# Substitutions in an antibody Fv modelled against a molybdopterin synthase sulfur carrier

The target, the sulfur carrier subunit of molybdopterin synthase from Bacteroidota: MKINVIYFGMIAEAIGKNVETLQINSIQPNTDDLTTFFIQQYPVLKNKSFKIAVNQQMATNNTVINENDEIALLPPFAGG

The starting antibody Fv: VH: EVKLEESGGGLVQPGGSMKLSCAASGFDFSKHTMDWVRQSPEKGLEWVAEIRSKEAGYAIHYAESVKGRFTVSRDDSKSSVYLQMNSLRAEDTGIYYCSGDGFDYWGQGTLVTVSA VL: QVVLTQSPGIMSASPGEKVTITCSASSSVKGVYWFQQKPGTSPKLWIYSTFILSSGVPARFRGSGSGTSYSLTISRMEAEDAATYYCQQRDSDPITFGGGTKLEIK

Predicted structure:
């Protein structure tokens, strides 16, 4: 599954990227699966709080993630 | 379910002191910045203070209007944040909200009235 | 500190009307947050980082803007949208809120 990722604020700074396209090997990932994937991809995130938005809306455990969706990683708040 | 519950508000005379408490549950309190925000008819919503997580060194910031008079603190073992208010003024009157996780969660507020 | 000026202070809209609420910053910020508050309740974070809707916020809401000029738009007013809306900036210390816009249903 291909996803388009945007990183915000201190998350972008920690990773050194603002955007990227990633391939994930999950058929139907939930937000917990994505969180695990991003921490594995970028270990610097292990001790950081961040939120996941899908197509410009904050995701819940029930949010369906589809091919080519826009995934945003946001800090819980600026400076935090 | 996330819950934030403020307590300790009431009537106090100008120059007096009061301590507000906020008890949190339903999220990983120790990983989140906690804020105090107050609301009055005259000024609307006004940010008062923040205390950041342990990982952020418990960094503290105050609104200029309360600096030197108010002290924010937290006890992660009790999932609680506190606001010690000294030298209270009429302009400090309002509803005080505890807010967490980037203002995602808000309590119901506690009323503070500063009046002679 | 950054002063956020909201306009209008109060407005009314009929069901189905498009509503636009503005938030003007005294200096450039990277984005604003929007809160919805109904009488007798605490504020709710409604829009993150200018344009990201909180979970459960209807798709008729949209945030936009950059620099010093930001807006919240409701494409079709519904009765449940009647509330006071506040913008907030978090880019410059101290965190500041706008003065609020009270939106009433006609």
């Amino acid at each position: 599954m291909k996803i388009n990722v945007i990183y915000f604020g201190m998350i972008a700074e920690a990773i050194g990227k603002n955007v990227e396209t990633l391939q994930i090997n999950s058929i139907q990932p939930n937000t917990d699966d994505l969180t695990t994937f991003f921490i594995q991809q970028y270990p610097v995130l292990k001790n950081k709080s961040f939120k996941i938005a899908v197509n410009q809306q904050m995701a819940t455990n029930n949010t369906v993630i589809n091919e080519n969706d826009e995934i945003a990683l946001l800090p819980p708040f600026a400076g935090g | 379910e996330v819950k934030l519950e403020e307590s300790g508000g009431g009537l106090v005379q100008p120059g007096g002191s009061m301590k507000l408490s906020c008890a949190a549950s339903g999220f990983d309190f120790s990983k989140h910045t906690m804020d105090w925000v107050r609301q009055s008819p005259e000024k609307g919503l006004e940010w008062v203070a923040e205390i950041r997580s342990k990982e952020a060194g418990y960094a503290i910031h105050y609104a200029e209007s309360v600096k030197g008079r108010f002290t924010v603190s937290r006890d992660d073992s009790k999932s609680s944040v506190y606001l010690q208010m000294n030298s209270l003024r009429a302009e400090d009157t309002g509803i005080y909200y505890c807010s967490g996780d980037g203002f995602d969660y808000w309590g119901q507020g506690t009323l503070v009235t500063v009046s002679a | 500190q950054v002063v956020l000026t909201q306009s209008p202070g109060i407005m009314s809209a009929s069901p189905g009307e498009k509503v636009t609420i503005t938030c003007s910053a005294s200096s450039s910020v990277k984005g604003v947050y929007w809160f919805q508050q109904k009488p007798g309740t605490s504020p709710k974070l409604w829009i993150y980082s200018t344009f990201i809707l909180s979970s459960g916020v209807p798709a008729r809401f949209r945030g936009s803007g950059s620099g010093t000029s930001y807006s919240l738009t409701i494409s079709r007013m519904e009765a449940e949208d009647a509330a006071t809306y506040y913008c907030q900036q978090r880019d410059s210390d101290p965190i500041t809120f706008g003065g609020g816009t009270k939106l009433e249903i006609k």

Binder residues carry H: or L: for the heavy or light chain, each numbered sequentially; unprefixed residues belong to the target. Nothing was measured experimentally, and all structures and binding effects are computational predictions.

The site comprised strand residues, including Phe8, Lys51 and Leu74, the Gln56–Met58 loop, and the tail from Pro75 to Gly80. Initially, CDR-L2 hydrogen-bonded along that loop, H:Asp101 and H:Asp104 formed salt bridges with Lys51, and H:Arg52 and L:Arg90 reached the tail. Each candidate was compared with its parent, the best design up to that point.

## 1. L:Tyr48

With alanine in place of L:Tyr48, predicted affinity slipped. This framework tyrosine had rested against Met58, and without it no reliable binding arrangement emerged. A methyl group probably could not fill the ring's space. The parent was kept.

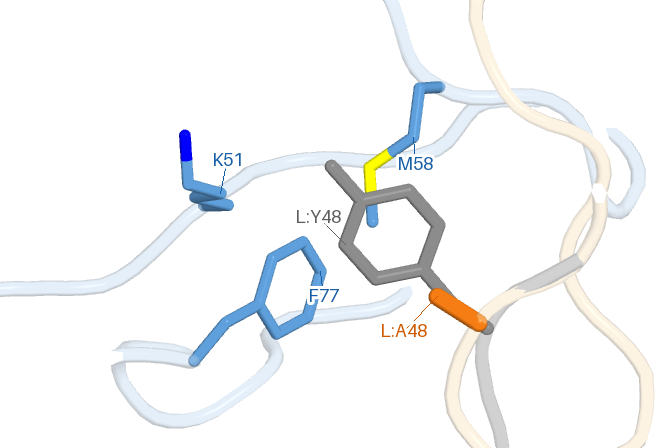
Alanine in place of L:Tyr48, with the old side chain gray, the new one orange, and target residues Lys51, Met58 and Phe77 blue. Dashes in these pictures mark polar contacts in a single prediction; the text counts only contacts that most of the models share.

## 2. L:Phe51 and L:Arg90

Isoleucine in place of L:Phe51, with glutamine in place of L:Arg90, yielded a binder predicted to grip about as firmly as the parent. Isoleucine kept the Gln56 contact but lost Phe8, and glutamine only grazed Phe77, which arginine had lain against. L:Ser49 now met Phe8, perhaps compensating. Neither substitution was retained.

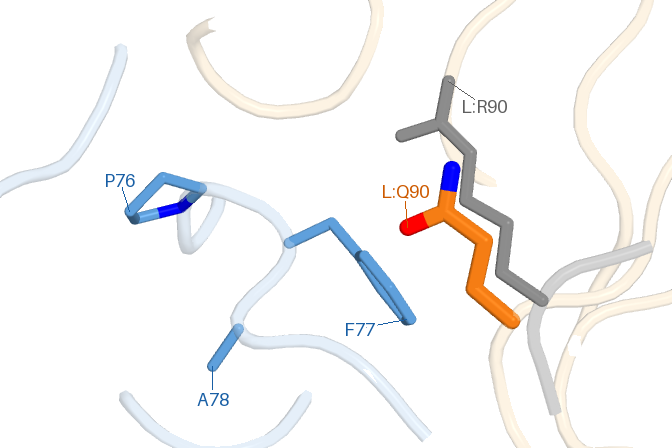
Glutamine in place of L:Arg90, with Pro76, Phe77 and Ala78.

## 3. L:Phe51 and L:Ser54

Tyrosine in place of L:Phe51 and alanine in place of L:Ser54 together favored predicted binding. Tyrosine preserved the ring's contacts with Phe8 and Gln56, and alanine kept the hydrogen bond to Gln57, which came from the binder's backbone and needed no hydroxyl. L:Ser49 again reached Phe8, while L:Arg90 lost its packing against Phe77. These contacts did not readily explain the gain. Both substitutions were carried forward.

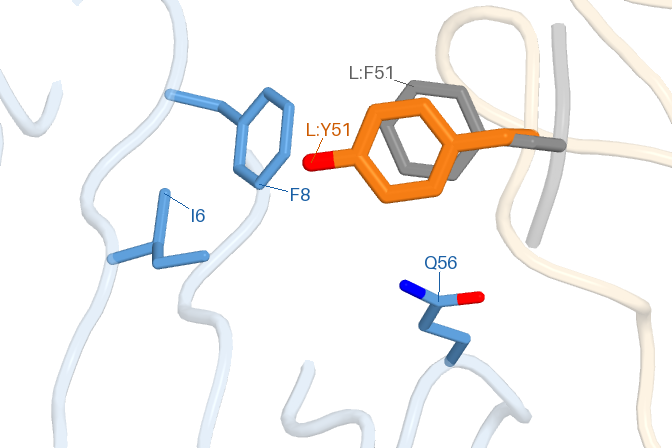
Tyrosine in place of L:Phe51, with Ile6, Phe8 and Gln56.

## 4. H:Glu55 and L:Ala54

Once leucine stood in place of both H:Glu55 and L:Ala54, the Fv became a far weaker binder in the model, with no dependable pose. The glutamate had only brushed Asn47, whereas the alanine's backbone had bonded to Gln57. Crowding beside that bond was plausible, but the two effects could not be separated. The parent stood.

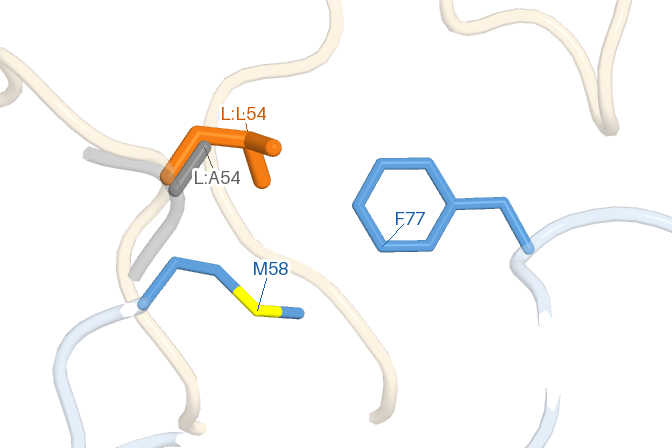
Leucine in place of L:Ala54, with Met58 and Phe77.

## 5. L:Arg90

With serine in place of L:Arg90, computed affinity fell. In this parent, the CDR-L3 arginine hydrogen-bonded to the backbone of Pro76. Serine, presumably too short to do so, made only glancing contact with Phe77. L:Tyr33 gained contact with Phe77, apparently without making up the loss, and arginine was kept.

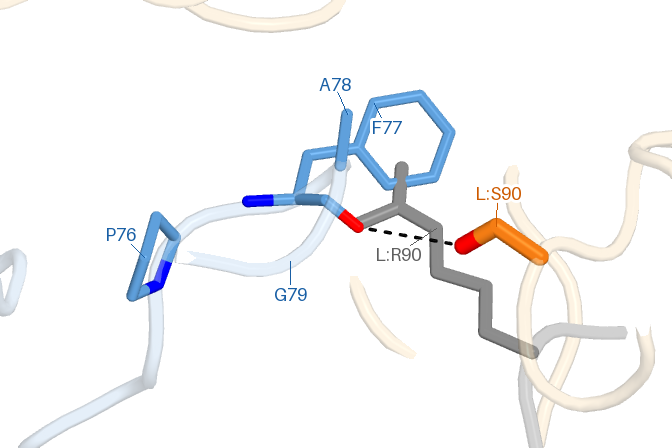
Serine in place of L:Arg90, with Pro76 through Gly79.

## 6. H:Asp101 and L:Tyr48

Arginine in place of H:Asp101, with leucine in place of L:Tyr48, gave a much looser predicted grip. The complex could no longer be modelled with confidence. Aspartate had paired with Lys51, so arginine risked charge repulsion, while leucine removed the ring lying against Met58 and Leu74. Either could have been responsible, and both were dropped.

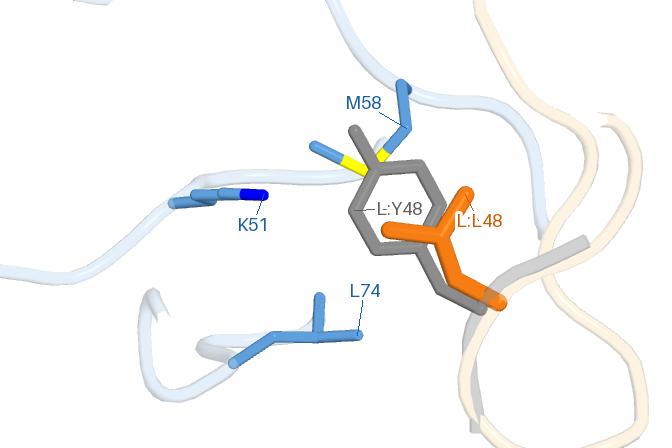
Leucine in place of L:Tyr48, with Lys51, Met58 and Leu74.

## 7. H:Asp101 and L:Ser49

The computed effect of tryptophan in place of H:Asp101 and isoleucine in place of L:Ser49 was favorable. Tryptophan gave up the salt bridge but kept the backbone hydrogen bond to Lys51 and lay against that residue, whose long aliphatic stem suits an indole. Isoleucine extended the CDR-L2 contact from Phe8 to Leu74. Greater nonpolar burial probably helped, though neither substitution was tested alone. This candidate became the parent.

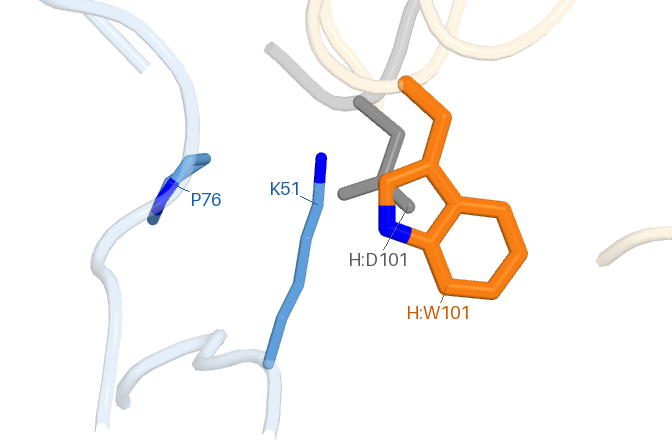
Tryptophan in place of H:Asp101, with Lys51 and Pro76.

## 8. L:Tyr48

Once methionine was introduced in place of L:Tyr48, predicted binding became far weaker. The tyrosine had covered Met58 and Leu74; with methionine, no convincing pose was found. Taken with the alanine result, this suggested that the position needed a broad, rigid ring, and that hydrophobicity alone was insufficient. Tyrosine stayed.

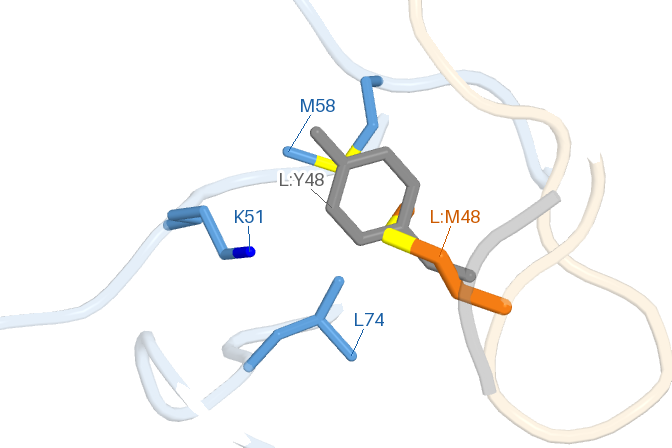
Methionine in place of L:Tyr48, with Lys51, Met58 and Leu74.

## 9. L:Tyr33

With phenylalanine in place of L:Tyr33, predicted affinity climbed. The CDR-L1 tyrosine had made no consistent target contact, but phenylalanine settled against Phe77. Removing the hydroxyl probably let the rings meet without burying a polar group. Elsewhere, H:Trp101 gained Phe50 and Pro75, and H:Thr33 gained Ala78, while L:Ile52 lost Ala53. The substitution was carried forward.

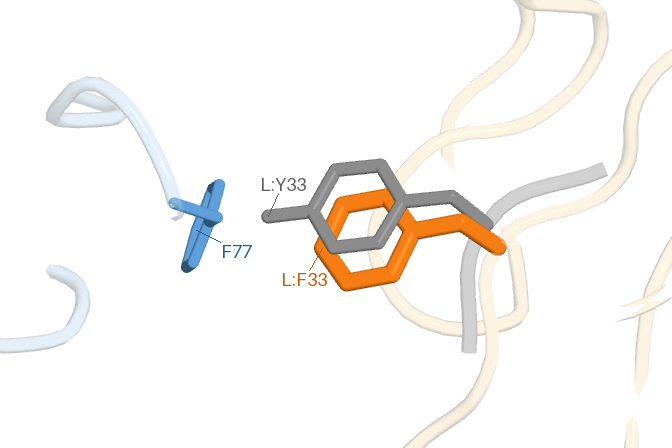
Phenylalanine in place of L:Tyr33, with Phe77.

## 10. H:Asp104 and L:Phe33

Leucine in place of H:Asp104, with methionine in place of L:Phe33, produced a binder expected to hold far less firmly. The pose shifted: leucine met Ile6 and methionine met Gln56, replacing the Lys51 salt bridge and the Phe77 ring contact. L:Tyr48 also left Met58, H:Trp101 left the target's Ser49, and H:Thr33 left Ala78. Losing two anchors at once may have displaced the Fv. The parent was retained.

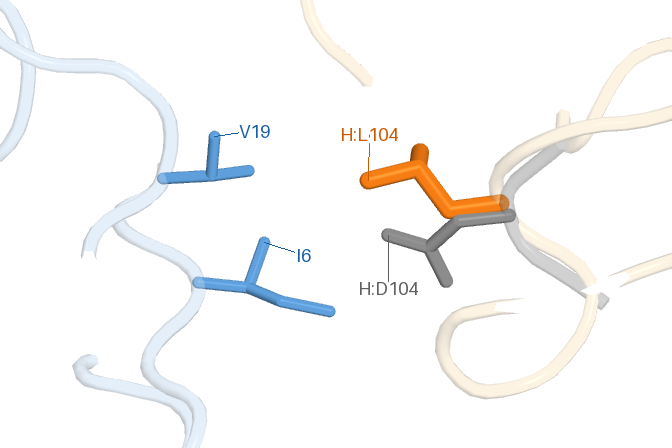
Leucine in place of H:Asp104, with Ile6 and Val19 and the old binder laid onto the new pose.

## 11. H:Glu50 and H:Arg52

Asparagine in place of H:Glu50 and glutamine in place of H:Arg52 were jointly favorable for modelled binding. Glutamate had skimmed Gly79 and arginine had hydrogen-bonded to its backbone, yet neither replacement touched the target consistently. The contacts therefore did not explain the improvement, although two fewer charges in CDR-H2 might have lowered the cost of shedding water. Both entered the parent.

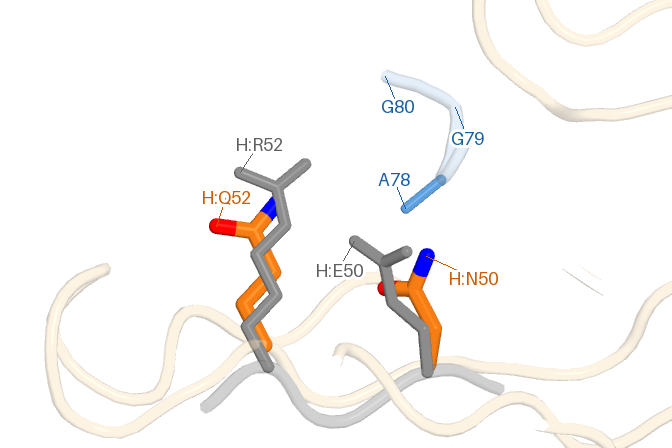
Glutamine in place of H:Arg52 and asparagine in place of H:Glu50, with Ala78, Gly79 and Gly80.

## 12. L:Arg90 and L:Asp93

Once methionine stood in place of L:Arg90 and tyrosine in place of L:Asp93, the Fv became a weaker predicted binder. Methionine lay against Phe77 and Ala78 and made a main-chain hydrogen bond with Gly79, but arginine's bond to the Phe77 backbone was gone. Tyrosine added Gly79 to aspartate's Gly80 contact. Meanwhile, H:Trp101 lost Pro75, L:Ile95 lost Gly79, and H:Tyr105 lost its hydrogen bond to Lys51. These losses seemingly outweighed the new contacts, and the pair was discarded.

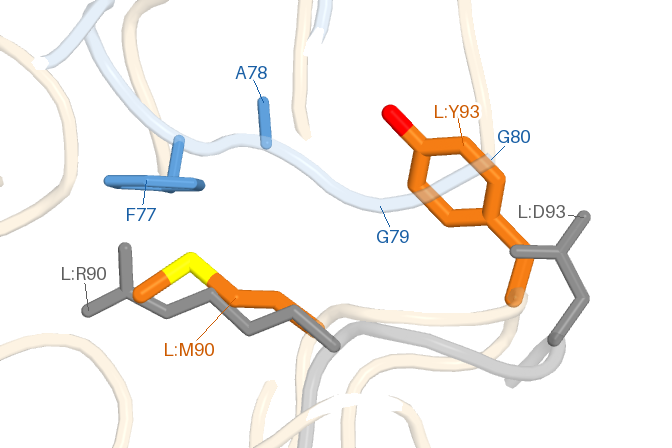
Methionine in place of L:Arg90 and tyrosine in place of L:Asp93, with Phe77 through Gly80.

## 13. H:Phe103 and L:Ile52

With histidine in place of H:Phe103 and leucine in place of L:Ile52, computed affinity dropped steeply. Phenylalanine had lightly touched Phe77; histidine found no lasting partner. Leucine retained isoleucine's contacts with Phe8, Gln56 and Leu74 but lost Gln57 and Met58, suggesting that branching mattered. The H:Tyr105 bond to Lys51 and the L:Tyr48 contact with Leu74 also disappeared. The histidine may have contributed too, and neither substitution was kept.

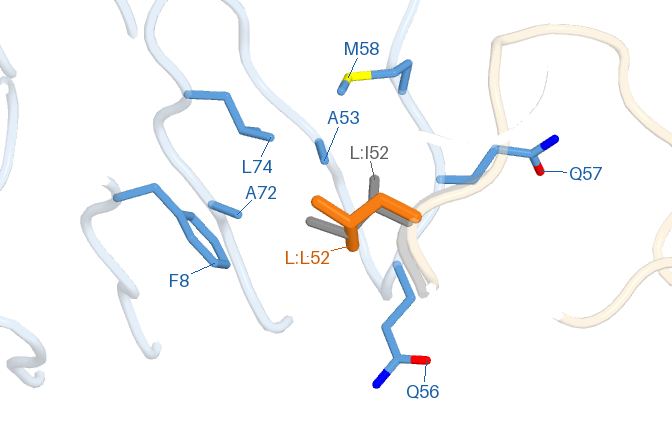
Leucine in place of L:Ile52, with Phe8, Gln56 through Met58, and Leu74.

## 14. H:Thr33 and L:Ile52

Isoleucine in place of H:Thr33, with valine in place of L:Ile52, loosened the predicted grip. The new CDR-H1 isoleucine made fuller contact with Ala78, but valine, one carbon shorter than its predecessor, lost Phe8 and Met58. Both replacements of L:Ile52 thus gave up Met58, a possible common cause, though neither was tried alone. The parent was unchanged.

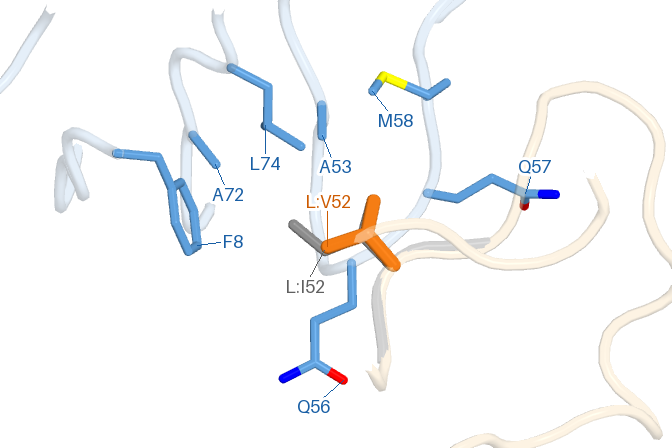
Valine in place of L:Ile52, with Phe8, Gln56 through Met58, and Leu74.

## 15. L:Phe33

The predicted effect of isoleucine in place of L:Phe33 was strongly unfavorable. The Phe77 contact vanished, and H:Trp101 lost the target's Ser49, Phe50 and Pro75, although it regained its backbone bond to Lys51. L:Ile49 picked up Leu74 and L:Ile52 picked up Ala53. The phenyl ring had probably both reached Phe77 and helped seat the wider interface. It was retained.

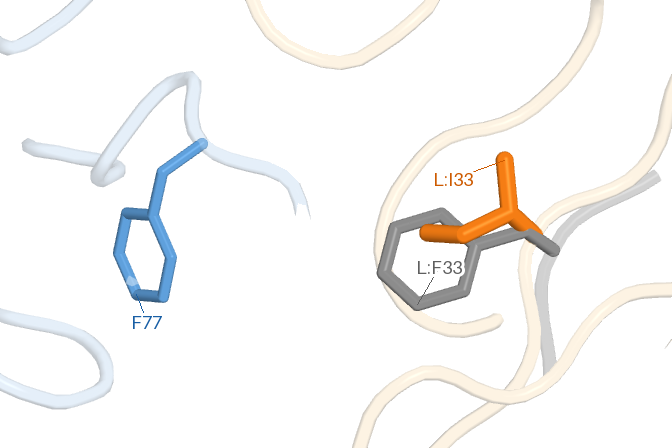
Isoleucine in place of L:Phe33, with Phe77.

## What the predictions favored

The best design overall was candidate 11: VH: EVKLEESGGGLVQPGGSMKLSCAASGFDFSKHTMDWVRQSPEKGLEWVANIQSKEAGYAIHYAESVKGRFTVSRDDSKSSVYLQMNSLRAEDTGIYYCSGWGFDYWGQGTLVTVSA VL: QVVLTQSPGIMSASPGEKVTITCSASSSVKGVFWFQQKPGTSPKLWIYITYILASGVPARFRGSGSGTSYSLTISRMEAEDAATYYCQQRDSDPITFGGGTKLEIK

Its interface was confidently modelled, and its predicted binding was far better than at the start. It had acquired H:Asn50, H:Gln52, H:Trp101, L:Phe33, L:Ile49, L:Tyr51 and L:Ala54.

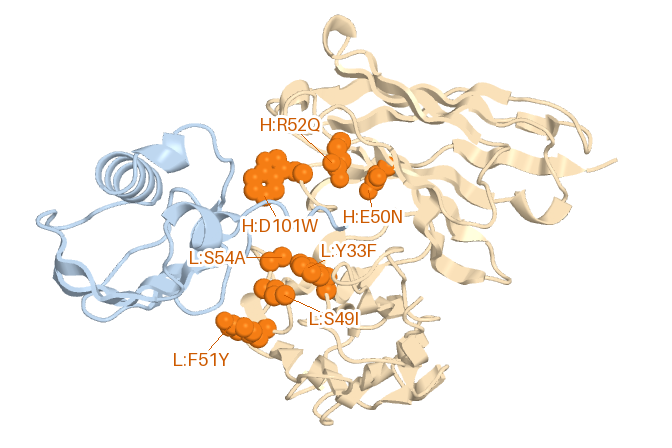
The whole final complex, with the target pale blue, the binder pale orange, and side chains differing from the start as orange spheres.

The predictions favored well-fitted nonpolar side chains over Phe8, Met58, Leu74 and Phe77. Single substitutions gave the clearest support for L:Tyr48 against Met58 and Leu74, L:Phe33 against Phe77, and the long L:Arg90 reaching the tail's backbone. Paired substitutions pointed, less certainly, to isoleucine at L:49 and L:52 and a small residue at L:54, within a CDR-L2 hydrogen-bonded along Gln56–Met58. Around Lys51, the models preferred the broad ring of H:Trp101 alongside two polar partners, H:Asp104 and H:Tyr105. Neutral amides at H:50 and H:52 were jointly favored over the original charged pair.

The changes to avoid, by these predictions, were aliphatic replacements for the rings at L:33 and L:48 and serine at L:90. Reshaping L:Ile52, adding bulk at L:54, removing the H:Asp104 charge and placing a positive charge beside Lys51 were also suspect, although each was tested only alongside another substitution.